# Nanobody mutants against an archaeal polymerase nucleotidyl transferase domain-containing protein

Target sequence: MRFSTVLLRIVQRKEEIFRNYREYGRRLKEAFREVLGDGGVRVIIFGSVVRGNYSPLSDLDVLVVSRRAGEVRYGETVERVEEKLGERLVGVEFHLVTPEVFEGWYRKFLDVYEEV

Starting nanobody, numbered sequentially along the chain: QVQLVESGGGSVQAGGSLRLSCAASGYISSISAVGWFRQAPGKEREGVAALFLRSGRTYYADSVKGRFTVSLDNAKNTVYLQMNSLKPEDTALYYCAALLGSTYSSSDPSNPIYWGQGTQVTVSA

Computed backbone of the complex, before any changes:
């Protein structure tokens, strides 16, 4: 596969996710609830995509708040979520945190965000 | 356990600059983010700047954006906060903080936040 073809696919995939971040957020919330066994999961989207000033170099920042966040391995959890969705989430950065970390760390920085 | 030691605070006139340092030691391999917070007397602690180690992404409070820069020296395990164009409103006790856990793996079930003891910054008019 040629380099320019791979790069084009990545850019197109990220654009699809960024343009539809609310729908992806809803699907992610349900997937994380199932994978973590936690019906109280919150999904909060923040960063440049929500601000409306993203570029192809941006990532979609997705905050996943769960009491189970400290009990699981990040990579394994994301892999299971992608399996549930049936697709890979190119250009998405997950922040998997407990409620305590959300309130003590993230809440102190967030000003423009959208809870799904 | 992780230890964080801040230094570089002091008194400066408005418009001046200071560079804060935060040296990390102990079990630092599990750190996923580092950041700077501040607390003025009678106010809640607020976030100033953060750096997520895997992605390299930085976040800043709107009040300091464009004036403050967070950075990391991996060789020294030291986080810096460069503070330029200081204002009296920046006067506060500045804390370094480290968030344990990672975007790949967490061996710590609580995702604890470790705090330094703080370094005072005083900006006079």
């Amino acid at each position: 596969m040629r380099f320019s073809t791979v790069l084009l696919r990545i850019v197109q995939r990220k654009e699809e996710i960024f343009r539809n971040y609310r729908e992806y957020g809803r699907r992610l919330k349900e997937a994380f609830r199932e994978v973590l066994g936690d019906g109280g999961v919150r999904v909060i989207i923040f960063g440049s995509v929500v601000r409306g000033n993203y570029s192809p170099l941006s990532d979609l920042d997705v905050l996943v708040v769960s009491r189970r966040a400290g009990e699981v391995r990040y990579g394994e959890t994301v892999e299971r979520v992608e399996e549930k969705l049936g697709e890979r989430l190119v250009g998405v950065e997950f922040h998997l945190v407990t409620p305590e970390v959300f309130e003590g760390w993230y809440r102190k920085f967030l000003d423009v965000y959208e809870e799904v | 356990q992780v230890q964080l030691v801040e230094s570089g605070g002091g008194s400066v006139q408005a418009g001046g600059s200071l560079r804060l340092s935060c040296a990390a030691s102990g079990y630092i391999s599990s750190i996923s983010a580092v950041g700077w917070f501040r607390q003025a007397p009678g106010k809640e602690r607020e976030g100033v700047a953060a750096l997520f180690l895997r992605s390299g992404r930085t976040y800043y409070a709107d009040s300091v954006k464009g004036r403050f820069t967070v950075s990391l020296d991996n060789a020294k395990n030291t986080v810096y906060l460069q503070m330029n164009s200081l204002k009296p409103e920046d006067t506060a006790l500045y804390y370094c903080a480290a968030l344990l856990g990672s975007t790949y793996s967490s061996s710590d079930p609580s995702n604890p936040i470790y705090w330094g003891q703080g370094t005072q910054v005083t900006v006079s008019a």

All structures and outcomes described here come from computed predictions, and no affinity was measured.

## CDR1 and CDR3 near target W105 and G70

The first mutant, A33->F + V34->H, altered CDR1, where A33 rested against target W105 and V34 only grazed it. The modelled interface deteriorated sharply. No reliable binding arrangement was predicted. The larger side chains may have crowded the tryptophan or disturbed the nanobody's fold, but their effects could not be separated.

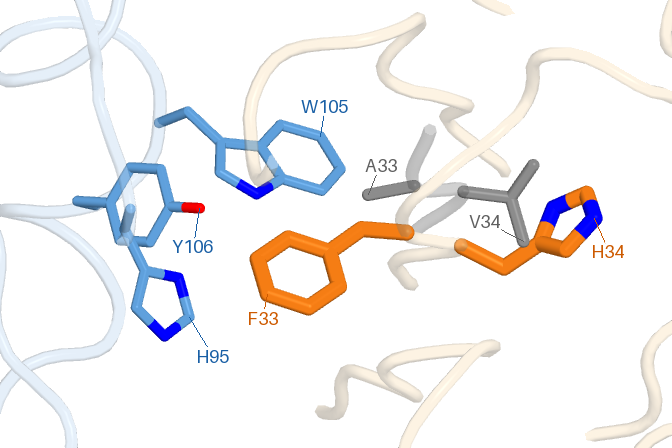
A33->F + V34->H near target H95, W105 and Y106, with old side chains in gray, new ones in orange and target residues in blue. Dashes in these pictures mark polar contacts in a single prediction; the text follows the consensus of the predictions, so the two can differ.

D108->N removed a charge from a CDR3 residue in faint contact with target G70. The modelled interface was essentially unchanged, and the parent sequence was kept. Asparagine made the same marginal contact, suggesting that the charge mattered little there.

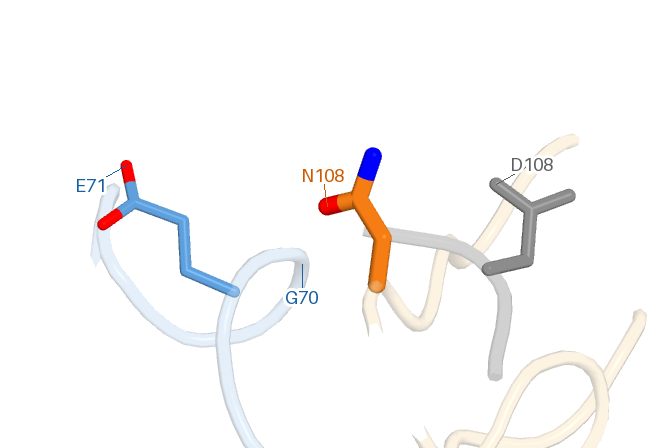
D108->N near target G70 and E71, with the old binder laid onto the new pose.

A33->P replaced only the alanine against target W105. The modelled interface held level, so alanine stayed. Proline also met the indole ring and was apparently compact enough to fit. Elsewhere, nanobody A97 lost touch with W105, while nanobody R57 reached target D59 and nanobody D62 paired with target R51.

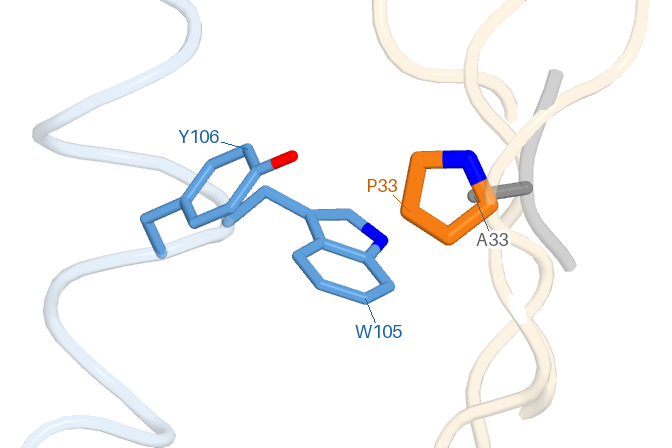
A33->P beside target W105 and Y106.

## CDR2 and CDR3 around target R51, L96 and F109

In R57->E + S107->E, the CDR2 arginine had formed salt bridges with target D61 and E93, whereas the CDR3 serine had no stable partner. The modelled interface improved, and this mutant became the parent sequence. E57 lay against target G47 and S48, hydrogen-bonded to the S48 backbone and formed a salt bridge with R51, despite the nearby negative charge of D61. Nanobody T58 and Y59 also engaged R51, while E107 remained unpartnered. Removing a positive charge near R51 may have let CDR2 settle there, although neither change was tested alone.

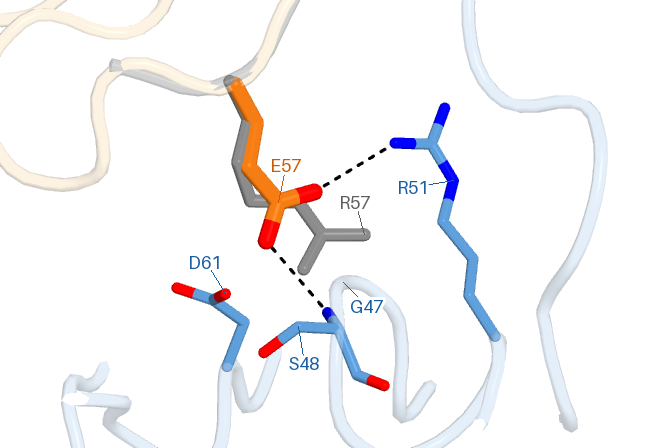
R57->E among target G47, S48, R51 and D61, with the old binder laid onto the new pose.

S102->V changed a CDR3 serine that contacted target Y74 and L96 and hydrogen-bonded to the L96 backbone. Here the modelled interface deteriorated, and the change was dropped. Valine only brushed target residues F94 to V97. Its branched side chain, which lacks a hydroxyl, probably fitted less well against this strand.

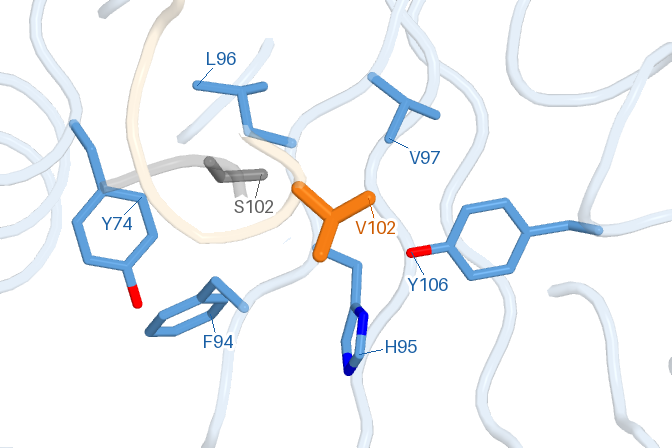
S102->V near target Y74, F94, H95, L96, V97 and Y106.

P109->S replaced the CDR3 proline resting on target G70. It made no appreciable difference to the modelled interface and was not adopted. Serine had no lasting contact with the target, so the proline's contact was probably dispensable.

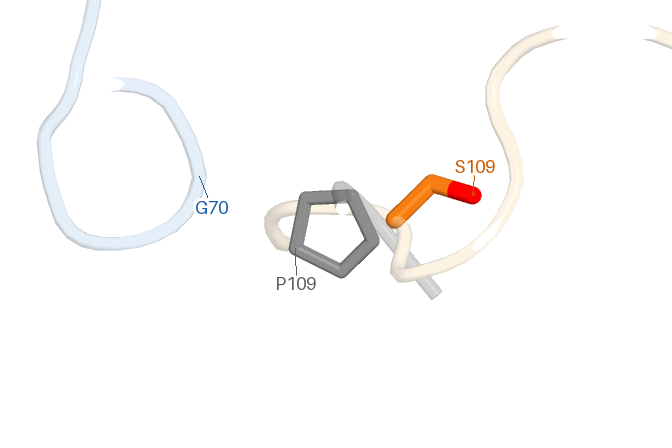
P109->S near target G70.

F52->I + Y59->F altered two CDR2 aromatics. F52 had lain against target H95 and Y106, and Y59 against F46, R51, F109 and L110. A severe deterioration of the modelled interface followed, and the parent sequence stood. The nanobody could no longer be placed with confidence. Losing the ring at 52, the hydroxyl at 59, or both could have been responsible.

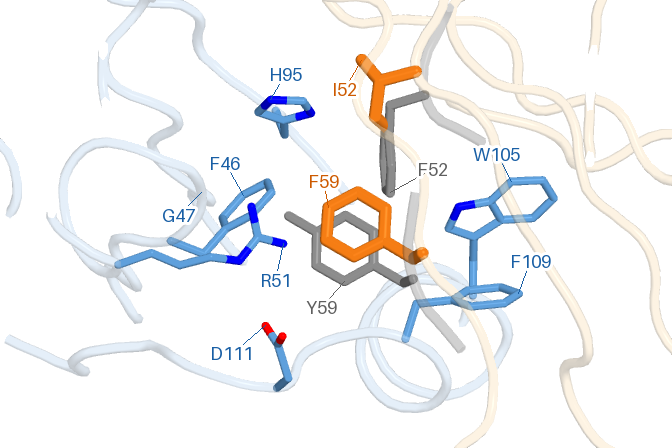
F52->I + Y59->F near target F46, G47, R51, H95, W105, F109 and D111.

Y59->K changed only the tyrosine that spanned target F46, R51, F109 and L110. The modelled interface deteriorated heavily, ruling out the change. Again no dependable complex emerged. Lysine offers neither the ring nor the hydroxyl of tyrosine, and it would bring a positive charge toward R51, so it probably suited this largely hydrophobic patch poorly.

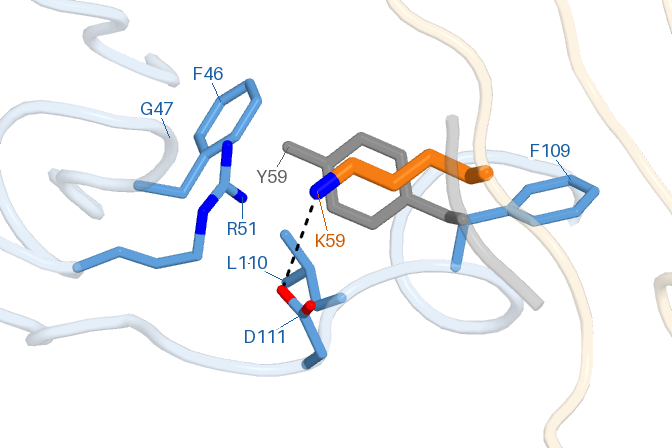
Y59->K near target F46, G47, R51, F109, L110 and D111.

A50->P replaced a CDR2 alanine in contact with target F109. The modelled interface deteriorated, and alanine was retained. Proline still touched F109, but nanobody E57 lost its contacts with target G47 and S48, including the backbone hydrogen bond. A poor fit at this position may have shifted the rest of CDR2.

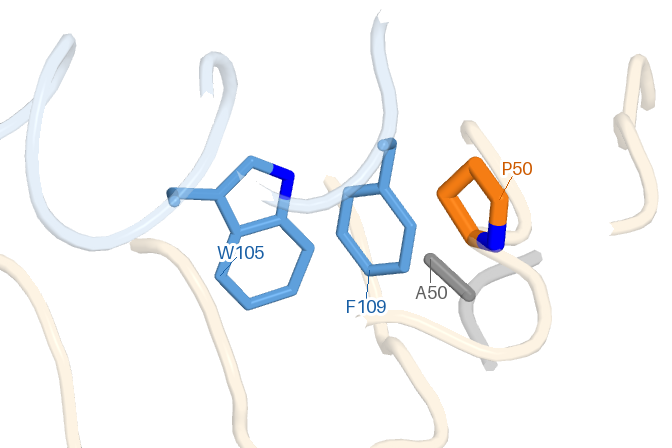
A50->P beside target W105 and F109.

## The region of target E93 and W105

T103->R lengthened a CDR3 side chain that lay against target Y74. With this change the modelled interface improved, giving a new parent sequence. Arginine kept the Y74 contact and added a salt bridge to target E93. Its length and charge plausibly suited a site with an aromatic ring and a carboxylate both within reach, though that did not make the bridge essential.

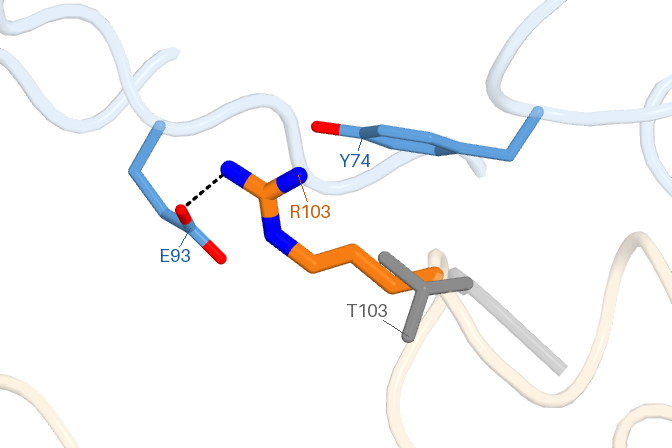
T103->R with target Y74 and E93.

A33->R + I113->M replaced a CDR1 and a CDR3 residue that both touched target W105. The modelled interface deteriorated greatly, and both changes were discarded. R33 nevertheless formed a salt bridge with target E93, hydrogen-bonded to H95 and Y106, and lay against H95 and W105, while M113 kept the W105 contact. Nanobody Y59 lost target L110, and nanobody S102 lost target Y74 and its bond to L96. Bulk at position 33 may have displaced neighbouring contacts, but a contribution from methionine could not be excluded.

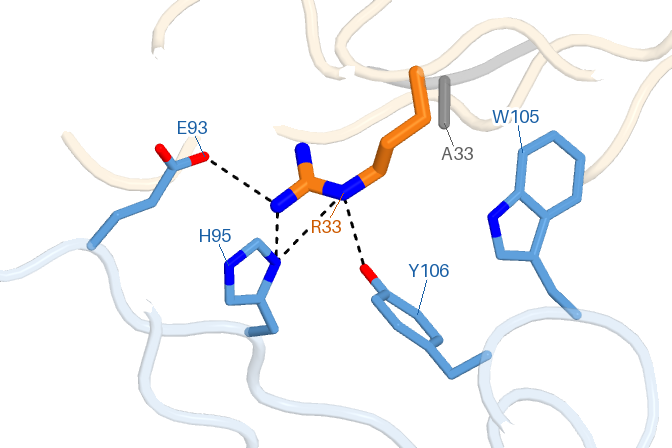
A33->R among target E93, H95, W105 and Y106.

L99->Y enlarged the CDR3 leucine seated against target W105 and Y106. The result was a steep deterioration of the modelled interface, so leucine remained. The prediction gave no trustworthy placement of the nanobody. The space beside these rings was probably too tight for a rigid phenol.

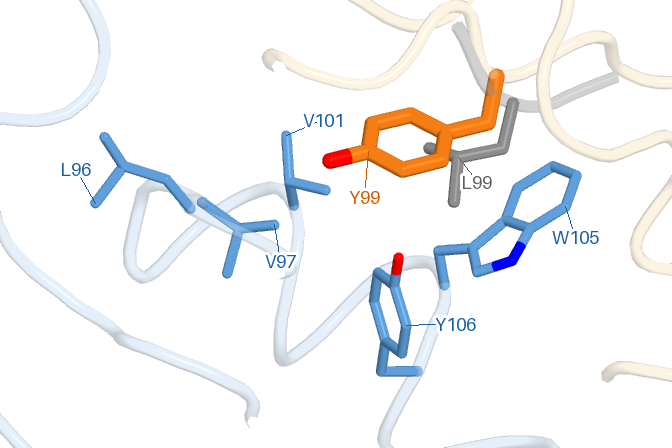
L99->Y near target L96, V97, V101, W105 and Y106.

A33->S added a hydroxyl to the alanine against target W105. The modelled interface improved, and the mutant was carried forward as the parent sequence. Serine preserved the contact and hydrogen-bonded to W105. Nanobody Y104 also gained a hydrogen bond to target E93, although nanobody S102 lost its Y74 contact and its bond to L96. Position 33 thus appeared to favor compact residues: alanine and proline were tolerated, serine added a polar bond, and both mutants with bulky residues there fared badly.

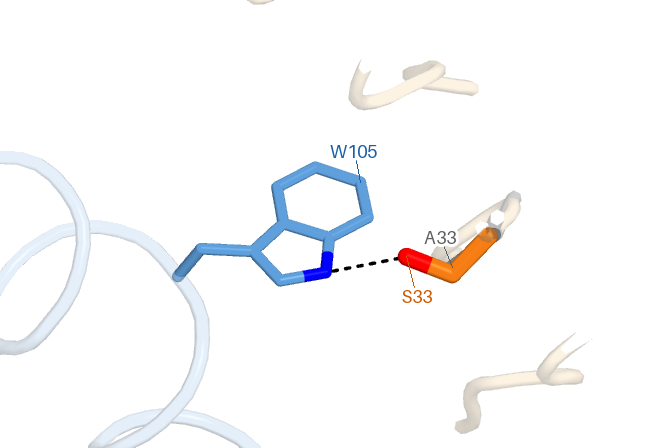
A33->S beside target W105.

## Polar contacts and neighbouring positions in CDR2 and CDR3

R54->L + S102->T replaced a CDR2 arginine salt-bridged to target D59 and E93, along with the CDR3 serine, by then only loosely touching target Y74 and L96. The modelled interface deteriorated, leaving the parent sequence in place. L54 touched E93 without pairing with either acid, and T102 only skimmed Y74. Nanobody F52 lost target F46, and nanobody Y104 lost its bond to E93. The missing charge was a plausible cause, but so was the branched threonine, given the earlier result with valine.

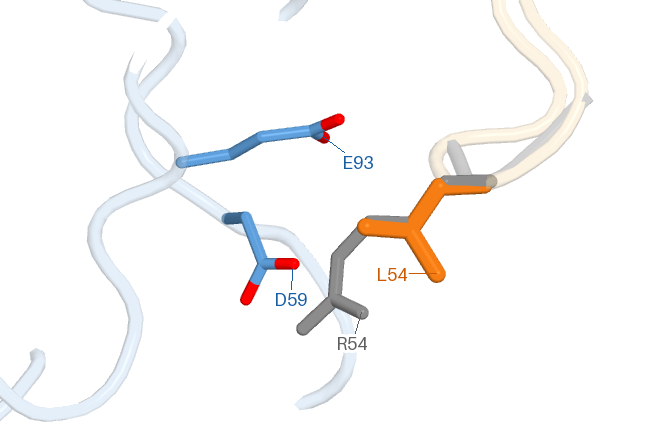
R54->L near target D59 and E93.

E57->N neutralized the CDR2 glutamate that contacted target G47, hydrogen-bonded to S48 and paired with R51. The modelled interface stayed about the same, and glutamate was kept. Asparagine made only weak contacts with these residues and target D61. The salt bridge therefore seemed unnecessary, and the earlier gain may have owed more to removing arginine, or to the accompanying S107->E.

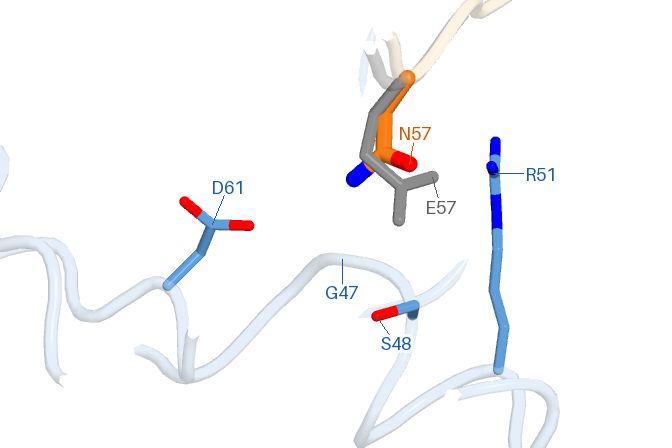
E57->N among target G47, S48, R51 and D61.

R103->G removed the CDR3 side chain that lay along target Y74 and formed a salt bridge with E93. No clear change in the modelled interface resulted, so arginine stayed. Glycine scarcely reached Y74, and the hydrogen bonds from nanobody Y104 to E93 and from nanobody E57 to the target S48 side chain disappeared. However, nanobody S102 regained target Y74 and the L96 backbone bond, and nanobody Y59 reached target D111. A more flexible loop may have traded one set of contacts for another.

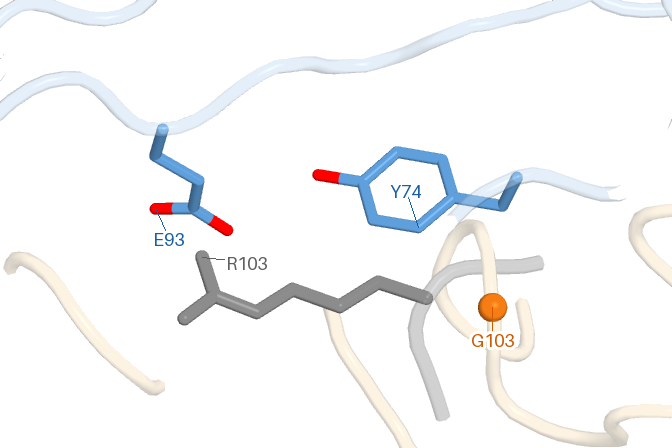
R103->G near target Y74 and E93.

A50->Q + E107->V changed the CDR2 alanine against target F109 and a CDR3 glutamate at the fringe of target R73. The modelled interface deteriorated markedly, and neither change was kept. Q50 touched target W105 as well as F109, while V107 had no stable partner. Nanobody S102 recovered its contacts and nanobody P112 reached target V101, but nanobody E57, T58 and Y104 lost interactions with target S48, R51 and E93, respectively. As with proline, a larger residue at 50 may have unseated CDR2, although V107 could have contributed.

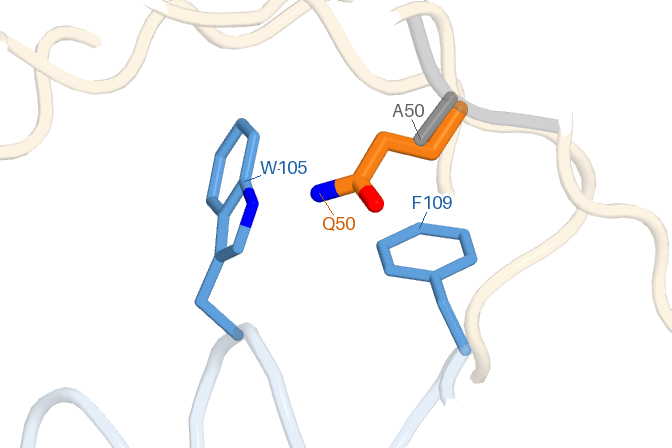
A50->Q beside target W105 and F109.

## The resulting interface

The best design carried A33->S + R57->E + T103->R + S107->E. Its modelled interface was predicted with confidence and had improved greatly over that of the starting nanobody.

Final sequence: QVQLVESGGGSVQAGGSLRLSCAASGYISSISSVGWFRQAPGKEREGVAALFLRSGETYYADSVKGRFTVSLDNAKNTVYLQMNSLKPEDTALYYCAALLGSRYSSEDPSNPIYWGQGTQVTVSA

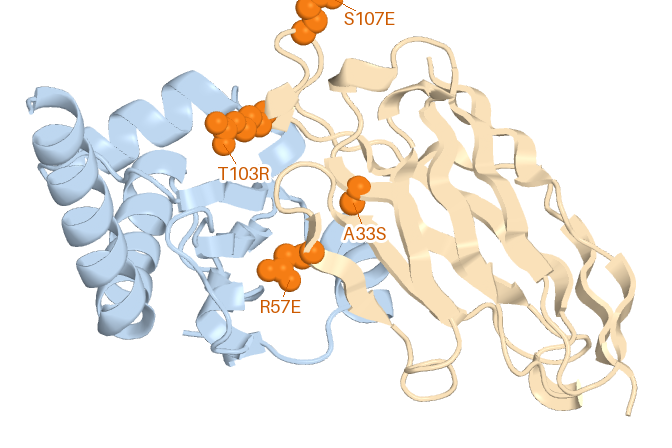
The whole final complex, with the target in pale blue, the binder in pale orange and side chains that differ from the start as orange spheres.

The predictions favored a close fit around the target's aromatic W105, Y106 and F109, supplied by nanobody S33, F37, A50, A97, L99 and I113. The preferred side chains were a small hydrogen-bonding residue at 33, alanine at 50 and leucine at 99. They also favored keeping the CDR2 aromatics, F52 against target F46, H95 and Y106, and Y59 against target F46, R51, F109 and L110, although F52 was never changed alone.

The polar surroundings appeared more forgiving. Nanobody R54 and R103 complemented the target's acidic patch at D59 and E93, but glycine served about as well at 103. Near target S48 and R51, glutamate and asparagine were comparable at nanobody position 57, and the side chains at 108 and 109 mattered little.

The predictions argued against bulky residues at nanobody positions 33, 50 and 99, proline at 50, lysine at 59 and branched residues at 102, with some of that evidence coming from paired changes. Extra contacts did not rescue mutants that appeared to crowd the aromatic core.